# Tuning a minibinder against a bacterial DUF1540 protein

The target is a small, cysteine-rich DUF1540 domain-containing protein from bacteria. The site of interest is a surface built mostly from strands and loops.

Target sequence: MTLLDCAVTGCAYNEDRCCCKGNIKVEGSEAVHQNETCCGSFVERGEKSCGCNVKEHESKKIAVACEACNCTFNENKKCSANHIGIAGGNACSCGETECASFCCK

The starting minibinder, 72 residues long: SLYLLLKIQAARAAESYDDFSIDELNAADDYLWRRLRTATGAEAARIRRNIKRVIEAIKRKMEEEKRQQQNQ

Structure prediction before any mutation:
């Protein structure tokens, strides 16, 4: 489980920098730079609402699957970092997001 | 703690985290992400650079720990 700060306010699952989906998948199997990754779980916010119960559970921890095998924190397609950030505050698509904690081997 | 916050502030100015423990690095990472939430422009760019430095320091600590375990 990994602490997440998600700046992607355009994502339907984003509530107060939490991801209320509870899990994400970082894509970029051939990435060697941060901007070649993305959050594959991104869904553009429309009229959907999603309650994030962060206050009730007092946790920003989520499950992070990761296909960026060149990242030093990738262990068997799971993220081993204690804390990650997803960037792309004005994103309208997955490709406009990125894992800001990506660190190439 | 005030000590850790002052240590983090000095490291931000130097953009170097080489003398931090893994626990201090994780605390610095969390602090920098929280600061980035409200930062803009040049300040945000500096924070992003510092986050990168912290992540690289964590990588080095993880590699050092692996080497020590292999030498048992």
């Amino acid at each position: 489980m990994t602490l997440l700060d998600c700046a992607v306010t355009g994502c339907a699952y984003n509530e107060d920098r939490c991801c209320c989906k509870g899990n994400i998948k970082v894509e970029g199997s051939e990435a060697v730079h941060q901007n070649e990754t993305c959050c594959g779980s991104f869904v553009e916010r429309g009229e959907k609402s999603c309650g994030c119960n962060v206050k009730e559970h007092e946790s920003k921890k989520i499950a992070v699957a990761c296909e960026a095998c060149n990242c030093t924190f990738n262990e068997n397609k799971k993220c081993s970092a204690n804390h990650i950030g997803i960037a792309g505050g004005n994103a309208c698509s997955c490709g406009e997001t990125e894992c800001a904690s990506f660190c190439c081997k | 703690s005030l000590y850790l916050l002052l240590k983090i502030q000095a490291a931000r100015a130097a953009e170097s985290y080489d003398d931090f423990s893994i626990d201090e690095l994780n605390a610095a990472d969390d602090y920098l992400w929280r600061r980035l939430r409200t930062a803009t422009g040049a300040e945000a760019a500096r924070i992003r650079r510092n986050i990168k430095r912290v992540i690289e320091a964590i990588k080095r600590k993880m590699e050092e720990e692996k080497r020590q375990q292999q030498n048992q």

Every structure and outcome here is a prediction, with no laboratory measurement behind it. In each trial, a script makes replacements in the parent sequence, the best design so far. Replacement positions always belong to the binder.

## Trial 1: D to E at position 29, R to K at position 37

Both positions lie in helix 2. The starting design has no reliable placement on the target, so their contacts are unknown. Predicted binding goes down. The variant cannot be placed either, leaving no contacts to explain the drop, and the parent sequence stays.

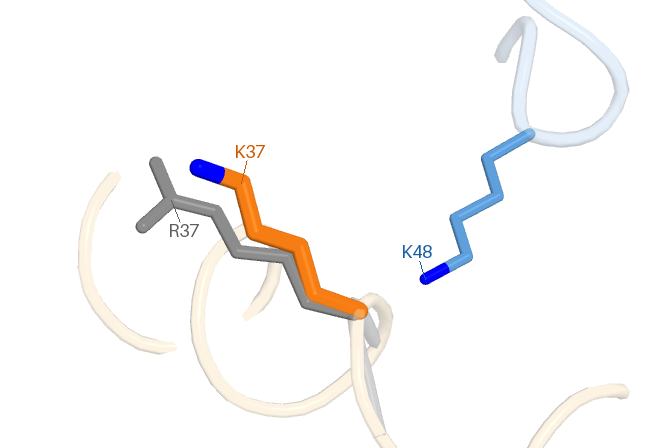
R to K at position 37 near target K48, with the old binder laid onto the new pose (old side chain gray, new orange, target residues blue). Here and below, any dashes link polar atoms that lie close in one sampled model; the description keeps to bonds found in a majority of the models.

## Trial 2: D to T at position 30, I to L at position 55

These residues sit in helices 2 and 3, again without known contacts. The pair renders the modelled binder far stickier, and both replacements enter the parent sequence.

A definite pose appears: T30 hydrogen-bonds to and rests against target H83, while L55 lies against target F73 and S101. A small polar group beside histidine and a hydrophobic one beside phenylalanine are plausible matches, though this trial cannot divide the credit.

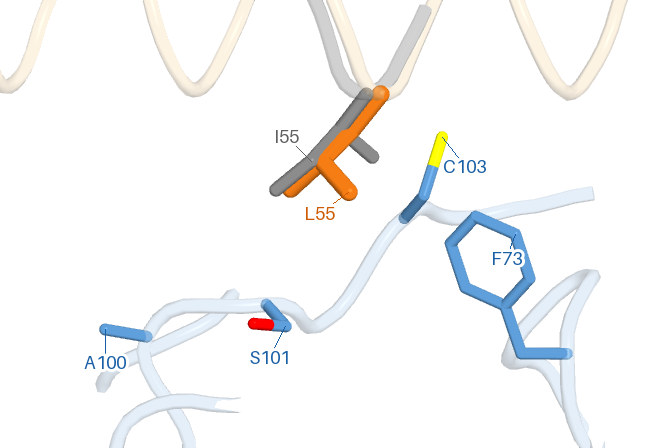
I to L at position 55, with target F73, A100, S101 and C103.

## Trial 3: L to Y at position 55, K to D at position 59

L55 touches target F73 and S101. One helical turn along, K59 lies across target T72, C103 and K105 and hydrogen-bonds to the C104 backbone. The replacements are predicted to weaken binding greatly and are dropped.

The pose becomes uncertain. Tyrosine may be too bulky, and aspartate lacks lysine's reach and hydrogen-bond donor.

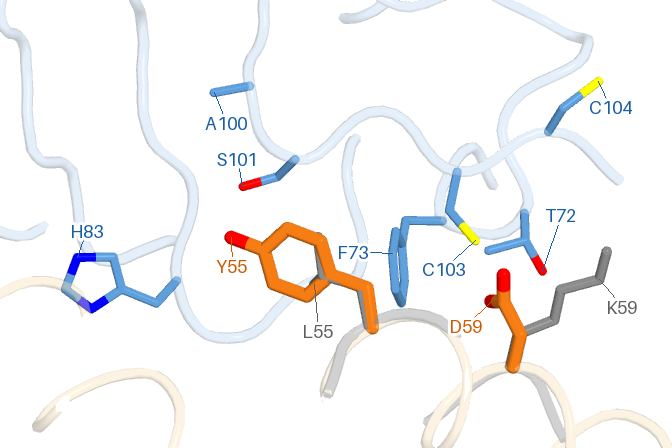
L to Y at position 55 and K to D at position 59, laid onto the earlier pose near target T72, F73, S101 and C103.

## Trial 4: E to D at position 56, K to H at position 59

E56 only grazes target C103, while K59 spans target T72 and C103 to K105. Here's the deal: predicted binding is much worse, so the parent sequence stands.

No dependable pose remains. Losing the well-connected lysine seems the likelier cause, but it is not tested alone.

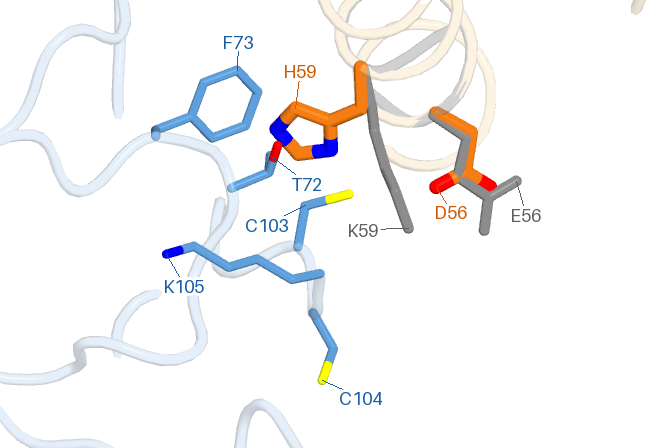
E to D at position 56 and K to H at position 59, laid onto the earlier pose near target T72, C103, C104 and K105.

## Trial 5: D to E at position 29, I to A at position 58

D29 brushes target H83, and I58 in helix 3 leans on target F73. The computed effect is strongly unfavorable, and neither replacement is kept.

The binder no longer settles into a clear position. Alanine probably leaves target F73 less covered, although glutamate may also contribute.

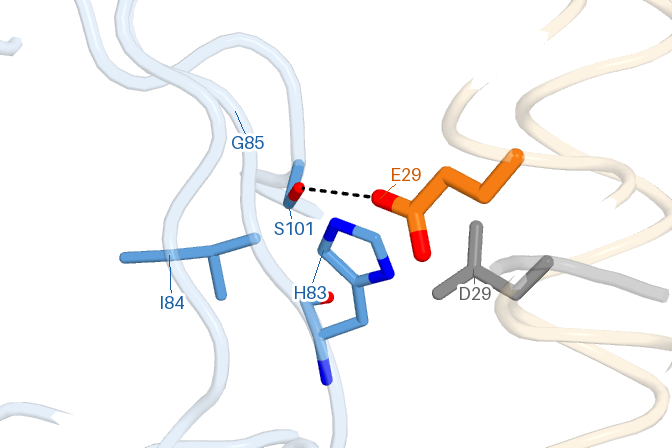
D to E at position 29, with target H83, I84, G85 and S101.

## Trial 6: T to D at position 38, L to I at position 55

T38 in helix 2 has no lasting target contact, and L55 meets target F73 and S101. Predicted binding moves downward, so the parent sequence is unchanged.

D38 stays clear of the target, and I55 touches target F73, S101 and C103. Elsewhere, binder W33 loses contact with target H83, and binder K52 loses its hydrogen bond to target Q34. Isoleucine branches closer to the backbone than leucine, which may shift how the helices sit.

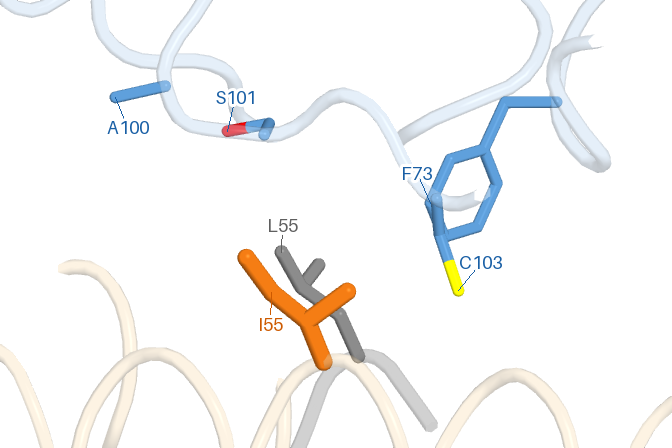
L to I at position 55, with target F73, A100, S101 and C103.

## Trial 7: N to D at position 26, K to D at position 52

N26 in helix 2 rests on target N82, and K52 in helix 3 hydrogen-bonds to target Q34. The replacements make the modelled binder far less sticky and are discarded.

There is no trustworthy pose to inspect. Both old side chains can donate hydrogen bonds and aspartate cannot; the added negative charge could also matter.

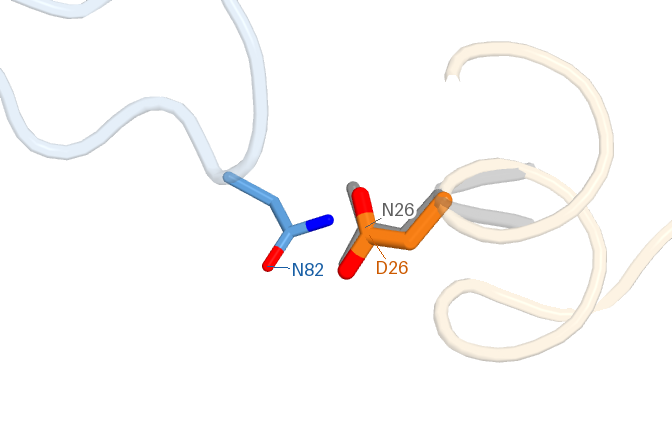
N to D at position 26, laid onto the earlier pose beside target N82.

## Trial 8: L to A at position 55

Only the leucine against target F73 and S101 changes. This is predicted to weaken binding sharply, so L55 stays.

Trimming this side chain is enough to unsettle the pose. Alanine suits helices well, so lost hydrophobic packing is the likely reason.

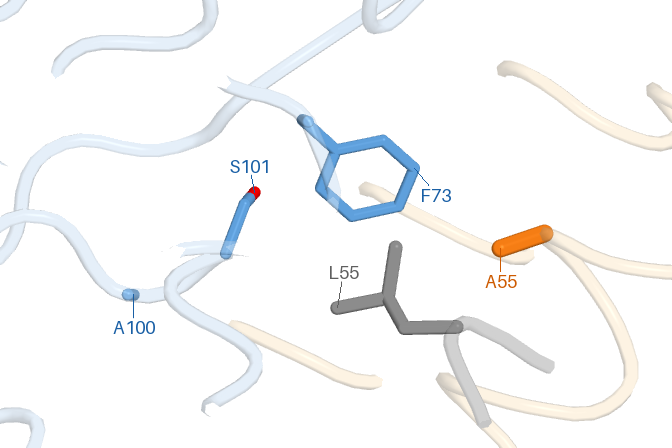
L to A at position 55, with target F73, A100 and S101.

## Trial 9: A to E at position 45, M to R at position 62

In helix 3, A45 makes no consistent target contact, while M62 touches target F73. This variant is expected to bind better, and it becomes the parent sequence.

E45 remains off the interface. R62 keeps the contact with target F73, forms a salt bridge with target E75, and hydrogen-bonds to the side chain and backbone of target S80. Arginine's long stem and charged tip probably explain the gain, though an indirect effect of E45 remains possible.

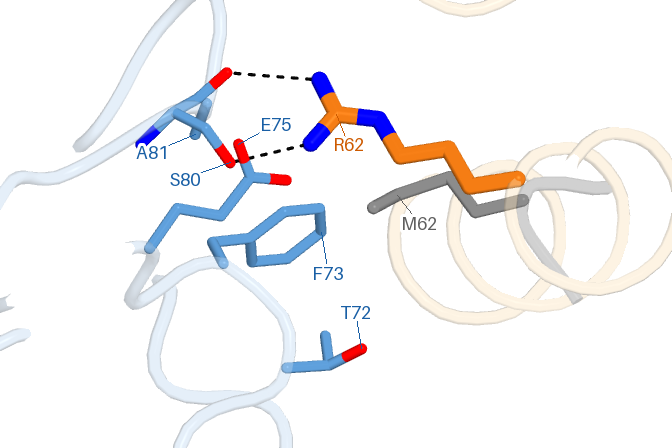
M to R at position 62, with target F73, E75 and S80.

## Trial 10: R to W at position 34, K to I at position 59

R34 in helix 2 skims target S59. Binder K59 contacts target T72, C103, K105 and the C104 backbone. The predicted effect is strongly unfavorable, and the pair is dropped.

W34 merely grazes target D5. I59 touches target T72, F73 and C103 but lacks the backbone hydrogen bond. Binder D29 takes over from T30 at target H83, and L55 gains contact with target C103. The new contacts apparently fail to repay those lost, though neither replacement can be blamed alone.

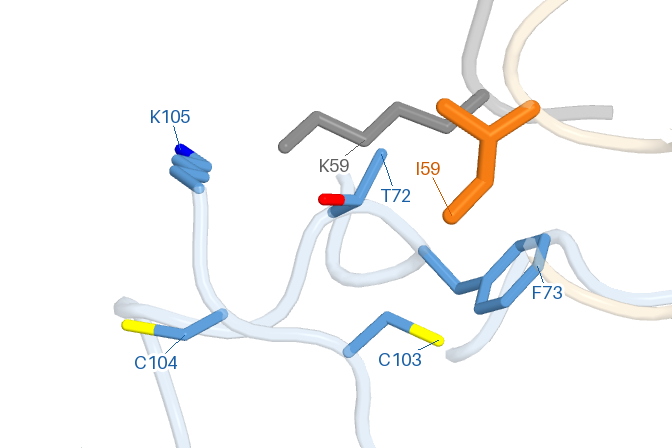
K to I at position 59, with target T72, F73, C103, C104 and K105.

## Trial 11: T to H at position 30, L to K at position 55

T30 hydrogen-bonds to target H83, and L55 sits against target F73 and S101. Predicted binding falls steeply, so the parent sequence holds.

The variant has no convincing placement. Histidine may crowd target H83, while lysine would bring a charge into a hydrophobic contact.

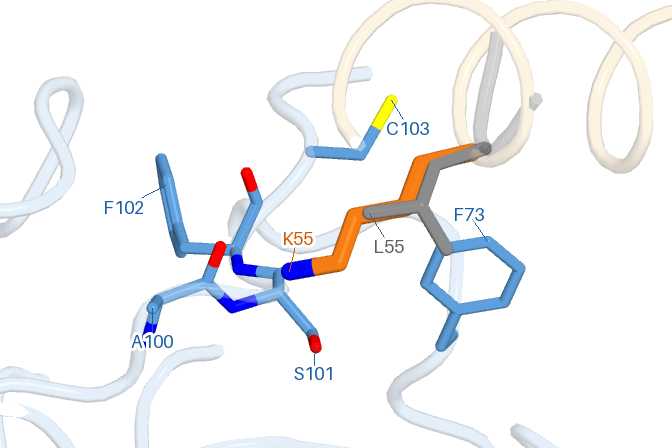
L to K at position 55, laid onto the earlier pose near target F73, A100 and S101.

## Trial 12: D to N at position 29

D29 makes only glancing contact with target H83. The replacement renders the modelled binder stickier and joins the parent sequence.

N29 hydrogen-bonds to target N82 and the H83 backbone. Binder T30 and the N26 backbone also gain hydrogen bonds to target N82, while binder W33 and R37 stop packing against target A100 and R17, respectively. Asparagine keeps aspartate's size but is neutral and can donate hydrogen bonds, which likely suits this stretch. The glutamate tried earlier offers neither property.

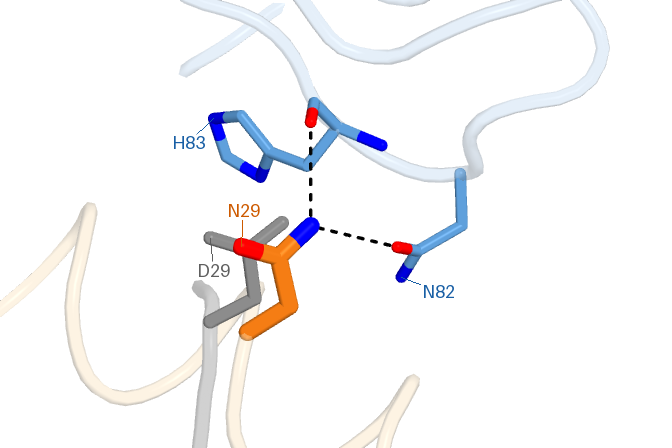
D to N at position 29, with target N82 and H83.

## Trial 13: T to D at position 38

T38 still has no regular partner on the target. The replacement is predicted to leave binding about the same and is not kept.

D38 finds no partner either, although binder R37 now rests against the like-charged target R17. This neutral result points to isoleucine at position 55 as the problem in trial 6, with the caveat that the parent sequence has since changed.

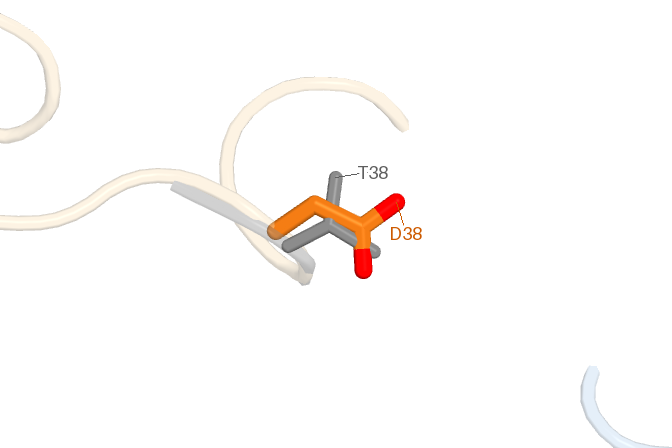
T to D at position 38, with no target residue close enough to draw.

## Trial 14: K to R at position 52

K52 hydrogen-bonds to target Q34 and the A100 backbone. The upshot is that predicted binding is about the same, so lysine stays.

R52 preserves those bonds and also reaches the backbone of target F102. Either long, positive donor seems adequate, and an extra contact need not bring a gain.

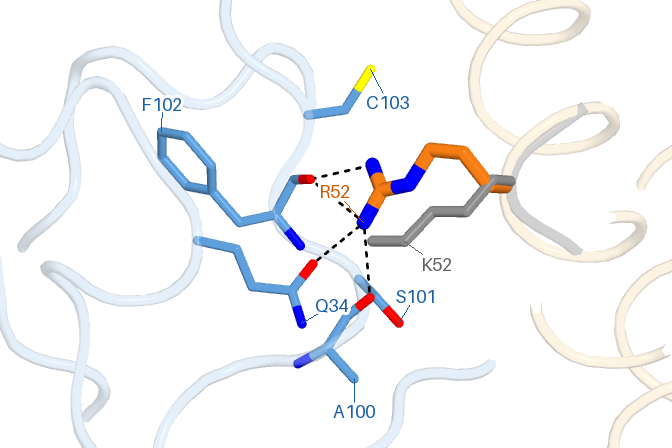
K to R at position 52, with target Q34, A100 and F102.

## Trial 15: N to S at position 26

N26 touches target N82 and hydrogen-bonds to it through the binder's backbone. The computed effect is essentially null, and the parent sequence keeps asparagine.

S26 makes the same contacts, probably because a backbone hydrogen bond does not require asparagine's side chain.

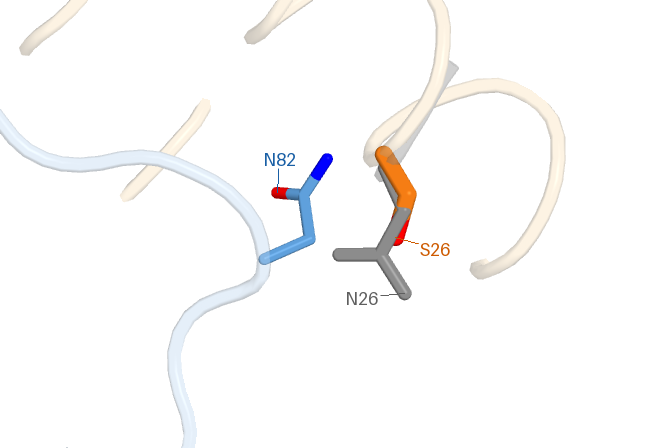
N to S at position 26, with target N82.

## Trial 16: N to L at position 29, W to F at position 33

N29 hydrogen-bonds to target N82 and the H83 backbone. W33, also in helix 2, covers target D5, H83, I84 and G85. Predicted binding heads sharply downward, and both replacements are rejected.

F33 touches the same residues as tryptophan. L29 rests on target H83 without asparagine's hydrogen bonds, and binder N26 loses its backbone bond to target N82. The disrupted polar network is the likelier cause, though the smaller ring may also cost something.

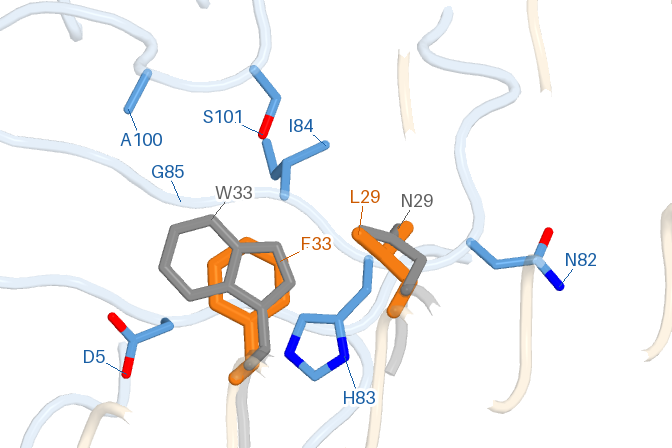
N to L at position 29 and W to F at position 33, with target D5, N82, H83, I84 and G85.

## What this target wants

The best design comes from trial 12: SLYLLLKIQAARAAESYDDFSIDELNAANTYLWRRLRTATGAEAERIRRNIKRVLEAIKRKREEEKRQQQNQ

It carries N29, T30, E45, L55 and R62 as its replacements, has a confidently modelled interface, and is predicted to bind far better than the start.

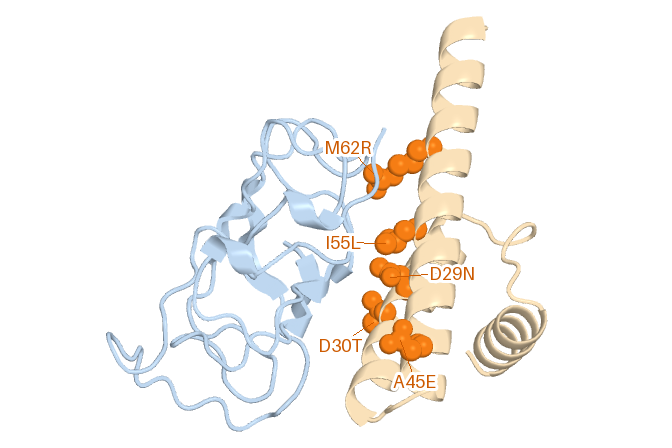
The whole final complex, with the target pale blue, the binder pale orange and side chains that differ from the start as orange spheres.

On helix 2, the predictions favor compact, neutral hydrogen-bonding residues, N29 and T30, facing target N82 and H83. Beside them, aromatic W33 covers the target's strands, and R37 forms a salt bridge with target D5 while contacting target R17, H57 and E58. Position 26 accepts asparagine or serine.

On helix 3, they favor hydrophobic L55 and I58 against target F73, surrounded by long, positive side chains. These are lysine or arginine at position 52 for target Q34, K59 for the target's C104 backbone, and R62 for target E75 and S80.

The clearest thing to avoid is shrinking L55 to alanine. Paired replacements also argue, less directly, against tyrosine, lysine or isoleucine there, alanine at position 58, leucine or glutamate at position 29, aspartate at positions 30 and 52, and giving up K59.